# Side-chain swaps in a minibinder against a halobacterial integrase

The target is a site-specific integrase from Halobacteria.

Target sequence: MVSENVADRLGIFKTLDEVPQEYRLRRHQRLLEGRDAYTAWEAENIDAEWARKESGRVERRWKTHMDARGRHHALATPADVEAFLADLAGEVQIERVYKPYWLYLKRFYHWMAWHTDYPHRYNPVLMACVEHPTSKTVWNYVMTDVKTAFE

Starting binder sequence: DVEAAFAELLRLANQFEQAKADGDKARAKAIFKQLAAIVQREVERLRAIVRSGNATPEQFDQYQFFVKRFEDLFDYAQDGIRSLDFFKYLRER

Predicted complex (target, then binder):
């Protein structure tokens, strides 16, 4: 059966403080600030028109959130992710916070983790689920949603 | 032995792509479950080694690799908009 502990989905590093500086996203700040990494991920990975509409909604809200925090959309910390989800939870039901917002953001950062141009060793969306309350609540809905696929 | 797991995953990945190309959804689903079972087994085995404090640098890298592959399978299972990039990374190992 699939583990319900989000830490089992993370590799060696469970929190950002554990990640050595050379494996953190922000060492790639100059490179990432010259690009639109989200749009590149979206173009490469999202084919269906309905999914593009959902992804576009997530993109606009996420970029606005990160701009207000003074940080490029591809340089999120787990705290940035938690703040985003907490703001959404004040406006929409938690199921909507999970899909599309958490899910598309998690997928974007999963793709980022595999990109050779900005090597790093974590997914800040999953890391937020370890330590932050709104992210933990969303994780409960994730686990409810996916259990049957592995059964 | 990890090399046997890699070989089996590659074989199943090729069969999975063939089943999808054939439109054989039942076969593709059955192969997906076999892929997931192997990846989960390797994650669990390597996690125990890492937690014991006895992991070699190679075993740490293997653990990271399989954790990422398991997440790829999760993404595929969640809503059906998944790409097939899981097998790209497997082949590039």
């Amino acid at each position: 059966m699939v583990s319900e502990n989000v830490a089992d989905r993370l590799g060696i590093f469970k929190t950002l403080d554990e990640v050595p500086q050379e494996y953190r996203l922000r060492r790639h700040q100059r490179l990432l600030e010259g690009r639109d990494a989200y749009t590149a991920w979206e173009a490469e990975n999202i084919d269906a028109e309905w999914a593009r509409k959902e992804s576009g909604r997530v993109e606009r809200r996420w970029k606005t959130h990160m701009d207000a925090r003074g940080r490029h959309h591809a340089l999120a910390t787990p705290a940035d992710v938690e703040a985003f989800l907490a703001d959404l939870a004040g406006e929409v039901q938690i199921e909507r916070v999970y899909k599309p917002y958490w899910l598309y953001l998690k997928r974007f950062y999963h793709w980022m983790a595999w990109h050779t141009d900005y090597p790093h060793r974590y997914n800040p969306v999953l890391m937020a689920c370890v330590e932050h309350p709104t992210s933990k609540t969303v994780w409960n809905y994730v686990m409810t949603d996916v259990k049957t696929a592995f059964e | 032995d990890v090399e046997a797991a890699f070989a089996e995953l590659l074989r199943l990945a090729n069969q999975f792509e063939q089943a999808k190309a054939d439109g054989d959804k039942a076969r593709a689903k059955a192969i997906f479950k076999q892929l997931a079972a192997i990846v989960q087994r390797e994650v669990e085995r390597l996690r125990a080694i890492v937690r014991s404090g006895n992991a070699t640098p190679e075993q740490f890298d293997q653990y990271q690799f399989f954790v990422k592959r398991f997440e790829d399978l999760f993404d595929y299972a969640q809503d059906g908009i998944r790409s097939l990039d899981f097998f790209k990374y497997l082949r590039e190992r």

All structures and binding effects here are computed rather than measured.

## Candidate 1: F to E at position 70, D to Y at position 85

Following these swaps, the target is predicted to be bound better than by the starting design. E70 gives up phenylalanine's packing against target V2, R9 and F150. Y85, unlike the aspartate, hydrogen-bonds to target E44, N45 and W111, which plausibly outweighs that loss. This becomes the running best.

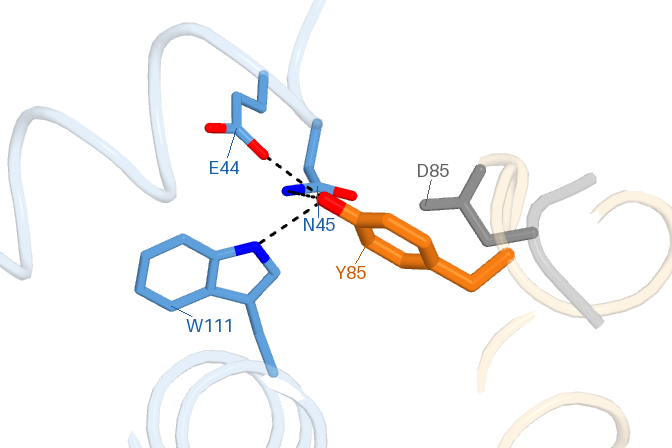
D to Y at position 85 near target E44, N45 and W111, with the old side chain gray, the new one orange and target residues blue. The close-ups each come from a single predicted structure, whose polar contacts are dashed; a bond that most other predictions lack is treated as absent in the text.

## Candidate 2: Q to V at position 64, Q to F at position 78

When it comes to this pair, predicted binding gets worse. Binder Q64 hydrogen-bonds to the target's I12 backbone, and Q78 to target Y98. Neither new side chain can do that, a likely cause, though no reliable pose emerges. Both glutamines stay.

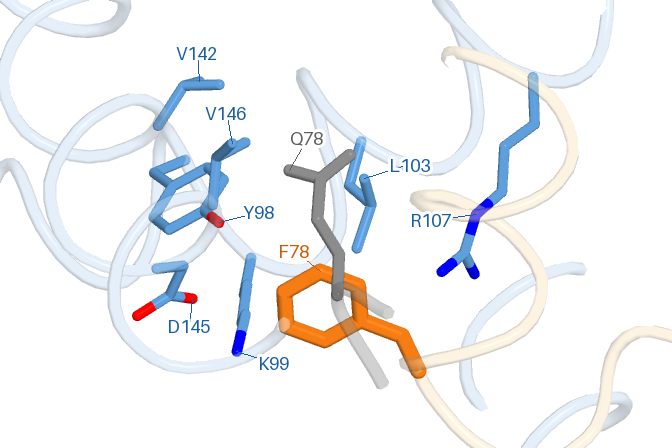
Q to F at position 78, with target Y98, K99 and V146.

## Candidate 3: K to F at position 33, R to Y at position 47

These swaps greatly weaken predicted binding and are dropped. They remove lysine's hydrogen bond to the target's E151 backbone and arginine's salt bridge with target D8. The candidate's placement is uncertain, but aromatic rings seem poor substitutes for those interactions.

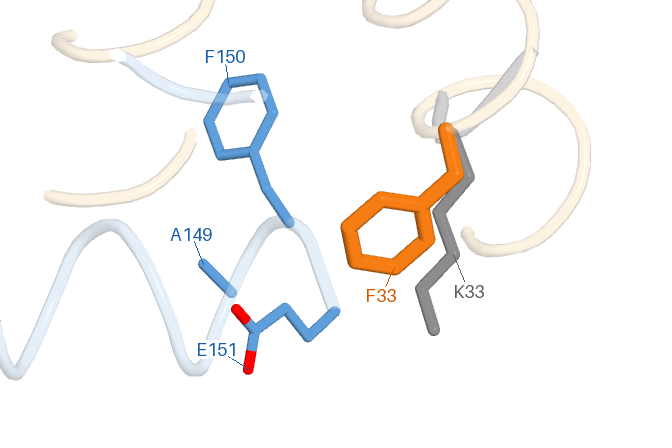
K to F at position 33, laid onto the earlier pose beside target A149, F150 and E151.

## Candidate 4: Y to S at position 63, K to V at position 68

The modelled interface after these swaps is plausibly less stable, so neither is kept. Valine still rests against target H110 and W114, but serine loses tyrosine's packing on target G11 and I12, probably being too short to reach.

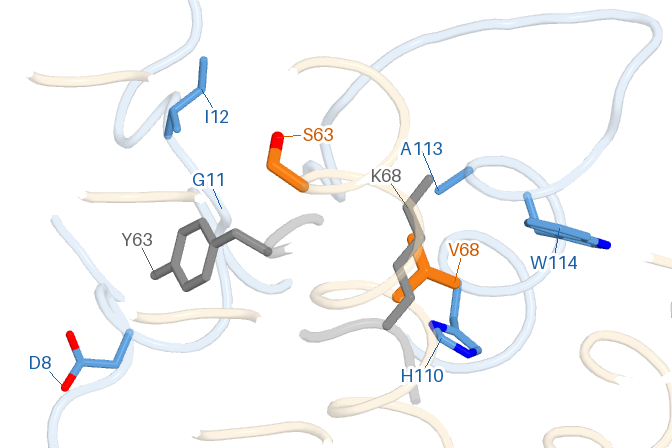
Y to S at position 63 and K to V at position 68, with target G11, I12, H110 and W114.

## Candidate 5: F to M at position 32, D to S at position 79

This candidate brings a predicted affinity gain and becomes the running best. Methionine covers target F150 as phenylalanine does. Serine trades a salt bridge with target R107 for glancing contact with L103 and R107. The contacts do not readily explain the gain.

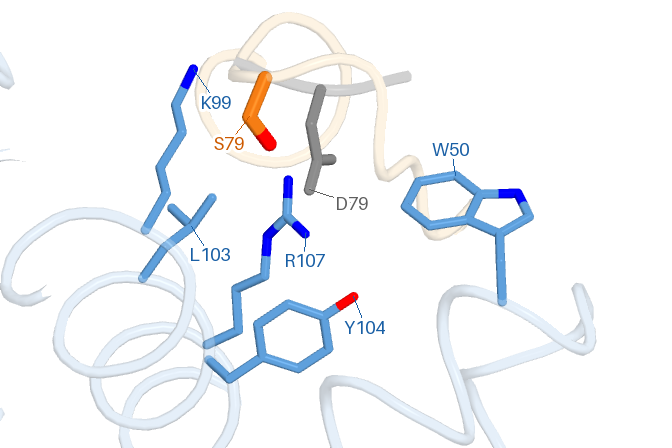
D to S at position 79, with target L103 and R107.

## Candidate 6: R to H at position 47, E to Y at position 71

Upon these swaps, the complex is expected to form far less readily, and the running best stands. No dependable pose results, but both original residues make salt bridges: R47 with target D8, and E71 with target R9 and K106. Largely neutral rings presumably cannot replace them.

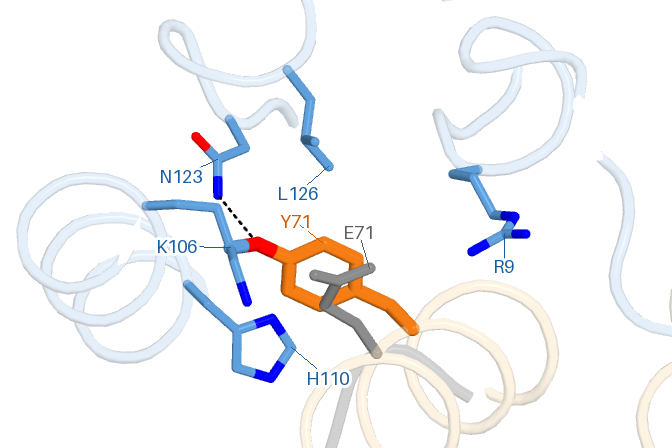
E to Y at position 71, with target R9, K106 and H110.

## Candidate 7: Q to P at position 40, E to Y at position 71, D to S at position 72

Following this trio, the target is predicted to be bound far worse than by the running best, with the pose unresolved. Besides E71's charge, the binder loses side chains that hydrogen-bond to the target's M1 backbone (Q40) and H110 (D72). Proline may also distort binder helix 2. None is kept.

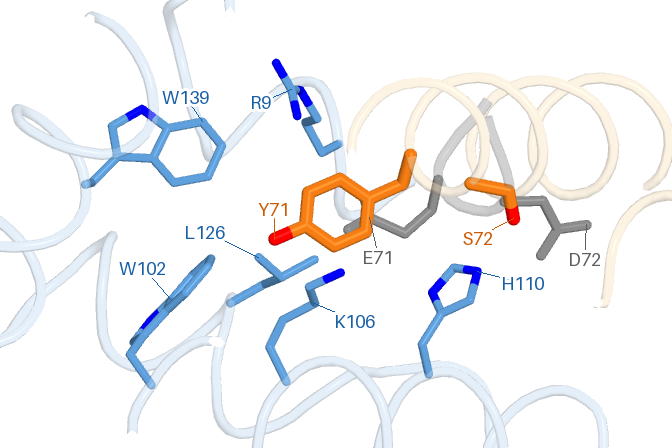
E to Y at position 71 and D to S at position 72, with target R9, K106 and H110.

## Candidate 8: I to G at position 81, Y to R at position 85, E to R at position 92

With these three, predicted binding gets worse, so they are set aside. Glycine loses isoleucine's packing on target Y104 and R107. R85 exchanges packing on target N45 for hydrogen bonds to it and the E44 backbone. Position 92 has no lasting contact either way, leaving lost packing as one plausible cause.

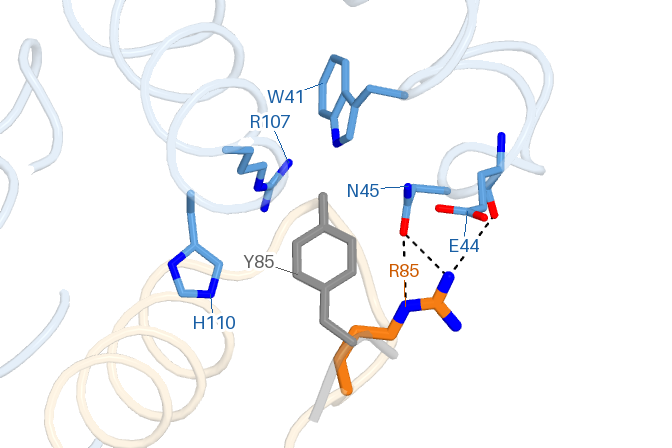
Y to R at position 85, with target E44 and N45.

## Candidate 9: R to Y at position 51, I to E at position 81

This pair weakens predicted binding and is discarded. Y51 reaches target I12 and K14, but binder positions 47 and 51 both lose their salt bridges with target D8. E81 abandons target Y104 and R107 and only grazes W50. Either loss could be responsible.

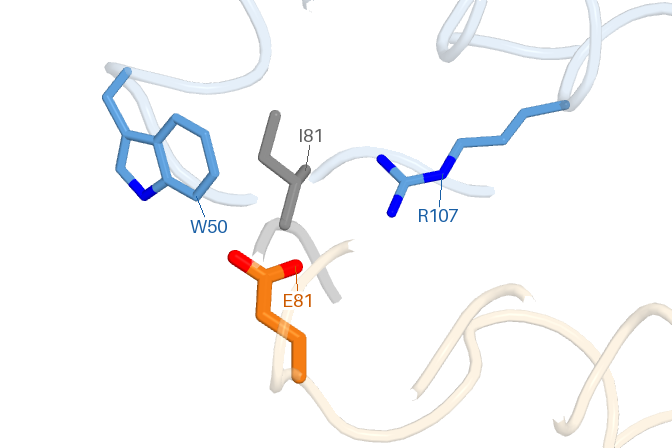
I to E at position 81 near target W50 and R107, with the old binder laid onto the new pose.

## Candidate 10: F to L at position 60, I to G at position 81, S to A at position 83

The modelled interface after these swaps is plausibly more stable, and all three carry forward. Leucine keeps contact with target I12, while glycine sheds the packing on target Y104 and R107. The hydrogen bond to the target's N45 backbone passes from binder S83 to R82. The loop may be rearranging, but no single swap can be credited.

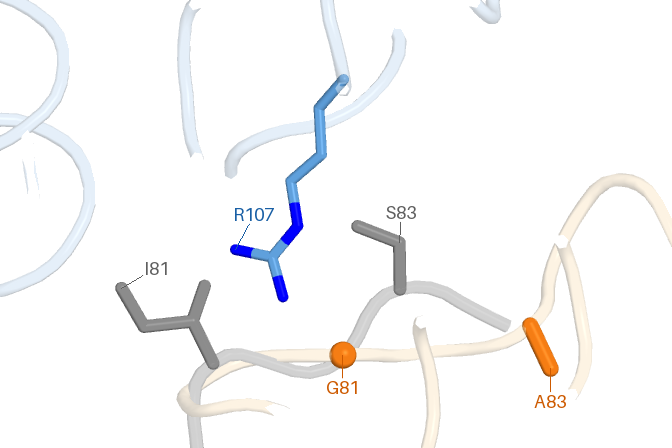
I to G at position 81 and S to A at position 83 near target R107, with the old binder laid onto the new pose.

## Candidate 11: K to R at position 33, R to I at position 69, E to R at position 70

The result is a predicted affinity gain and a new running best. Position 33 shifts from packing on target F150 to bonding with the E151 backbone. I69 keeps contact with target W114, now offering the ring a nonpolar partner. Where E70 merely brushes target R9, R70 lies against target M1 and hydrogen-bonds to the D8 backbone, so its reach may help.

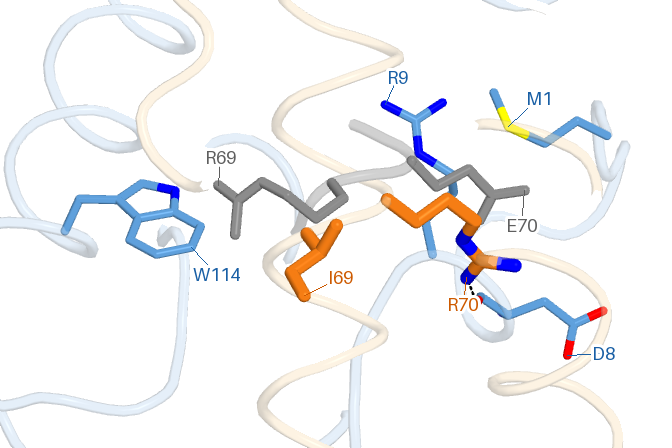
R to I at position 69 and E to R at position 70, with target M1, D8, R9 and W114.

## Candidate 12: R to P at position 33, D to M at position 72, D to H at position 75

Upon these swaps, the complex is predicted to form far less readily, so none stays. Proline loses the bond to the target's E151 backbone and may strain its helix. Methionine touches target W114 but forfeits the hydrogen bond to H110. Histidine bonds to target R107 but loses the salt bridge with K106.

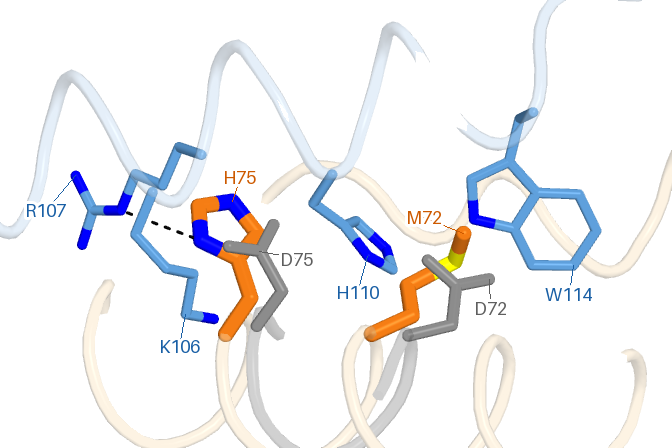
D to M at position 72 and D to H at position 75, with target K106, R107, H110 and W114.

## Candidate 13: S to G at position 79, G to I at position 81

Following this pair, the target is expected to be bound better than by the running best. G79 hydrogen-bonds to target R107 through its backbone, replacing serine's bond. The restored I81 nestles against target W41, I46 and R107, plausibly burying nonpolar surface that glycine leaves open. Both carry forward.

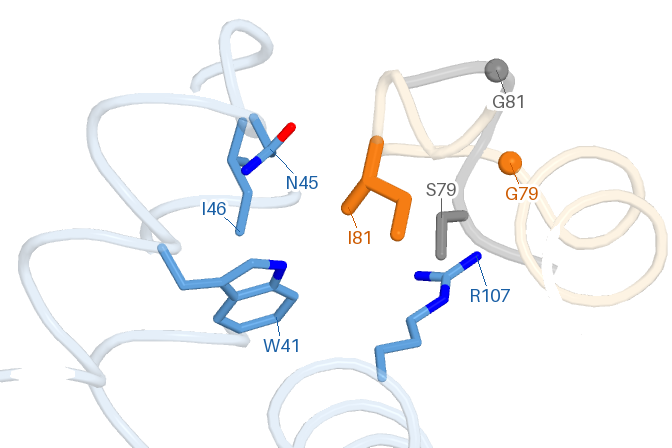
S to G at position 79 and G to I at position 81 near target W41, I46 and R107, with the old binder laid onto the new pose.

## Candidate 14: V to A at position 67, L to F at position 73

As for these swaps, predicted binding stays about where it was. The smaller alanine loosens contact with target G11, while position 73 moves from target M1 to F150. The effects may be minor or may cancel. Neither swap is adopted.

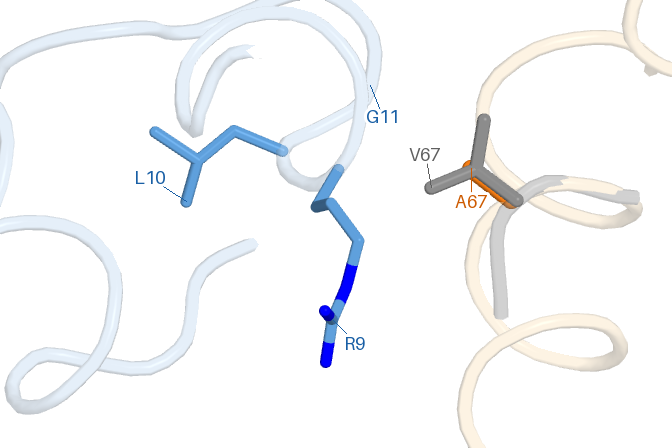
V to A at position 67, with target R9, L10 and G11.

## Candidate 15: K to Q at position 68, Y to F at position 89

This pair leaves predicted binding essentially unchanged. Q68 loses lysine's contacts with target A113, and F89 adds target T116. Both positions still lean on target W114, which may explain the tolerance. The running best stands.

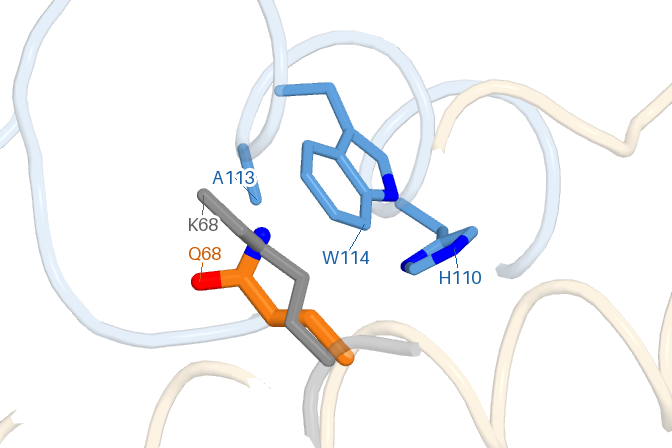
K to Q at position 68, with target H110, A113 and W114.

## Candidate 16: D to K at position 72, L to F at position 73, F to W at position 86

The interface after these swaps is predicted to be far less stable, with no trustworthy pose, and they are dropped. F73 is tolerated in candidate 14, so suspicion falls on the others. Lysine reverses a charge that hydrogen-bonds to target H110 and W114, and tryptophan may crowd the spot where binder F86 meets target W114.

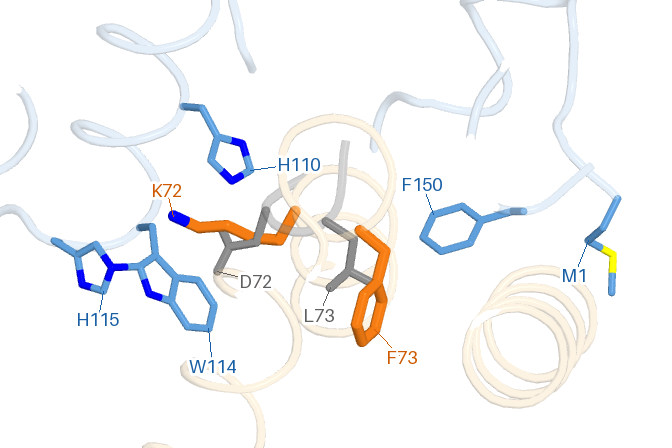
D to K at position 72 and L to F at position 73, with target M1, H110, W114 and F150.

## Candidate 17: K to E at position 68, I to R at position 81

This candidate shows a large predicted affinity loss and is not kept. E68 gains a salt bridge with target R121 but leaves A113, and binder D72 loses its hydrogen bond to target W114. R81 gives up isoleucine's packing and skims target R107 and H110, perhaps repelled by the former's charge.

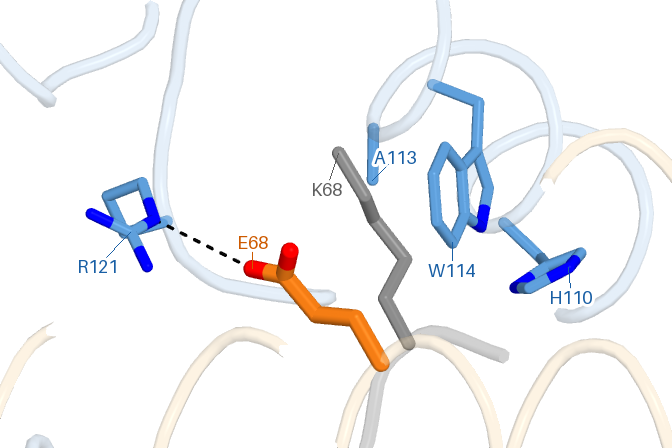
K to E at position 68, with target A113, W114 and R121.

## What this target wants from a binder

Candidate 13 is the best overall, with far better predicted binding than the start and a confidently modelled interface. It differs from the start by M32, R33, L60, I69, R70, G79, A83 and Y85.

Final sequence: DVEAAFAELLRLANQFEQAKADGDKARAKAIMRQLAAIVQREVERLRAIVRSGNATPEQLDQYQFFVKIREDLFDYAQGGIRALYFFKYLRER

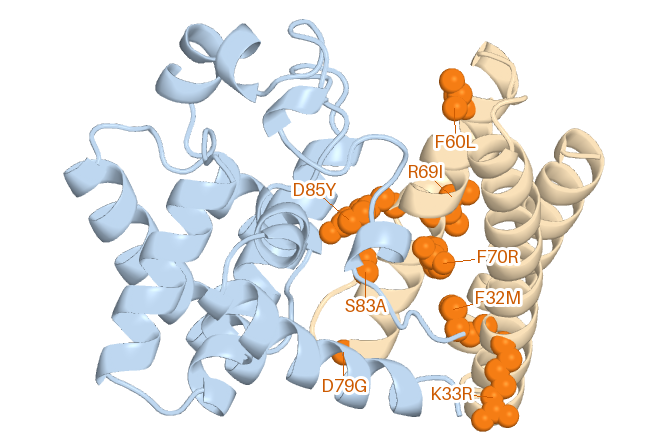
The final complex, with the target pale blue, the binder pale orange and side chains that differ from the start as orange spheres.

Because the swaps come in groups, each position's preference is an inference. The predictions favor matched charges: binder arginines at 47 and 51 facing target D8, and acids at 71, 72 and 75 facing target R9, K106 and H110. They also favor hydrogen-bonding glutamines at binder positions 64 and 78.

Around that polar center, they favor packing. Binder Y63 and L60 cover target G11 and I12, binder I69, F86 and Y89 surround target W114, and binder Y85 meets target N45 and W111. Isoleucine suits position 81 alongside G79, although glycine at 81 also appears in one improved candidate.

The predictions disfavor combinations that remove the charges at 47, 51, 71, 72 or 75, shrink Y63, put a charge at 81, or place proline in the binder's second helix.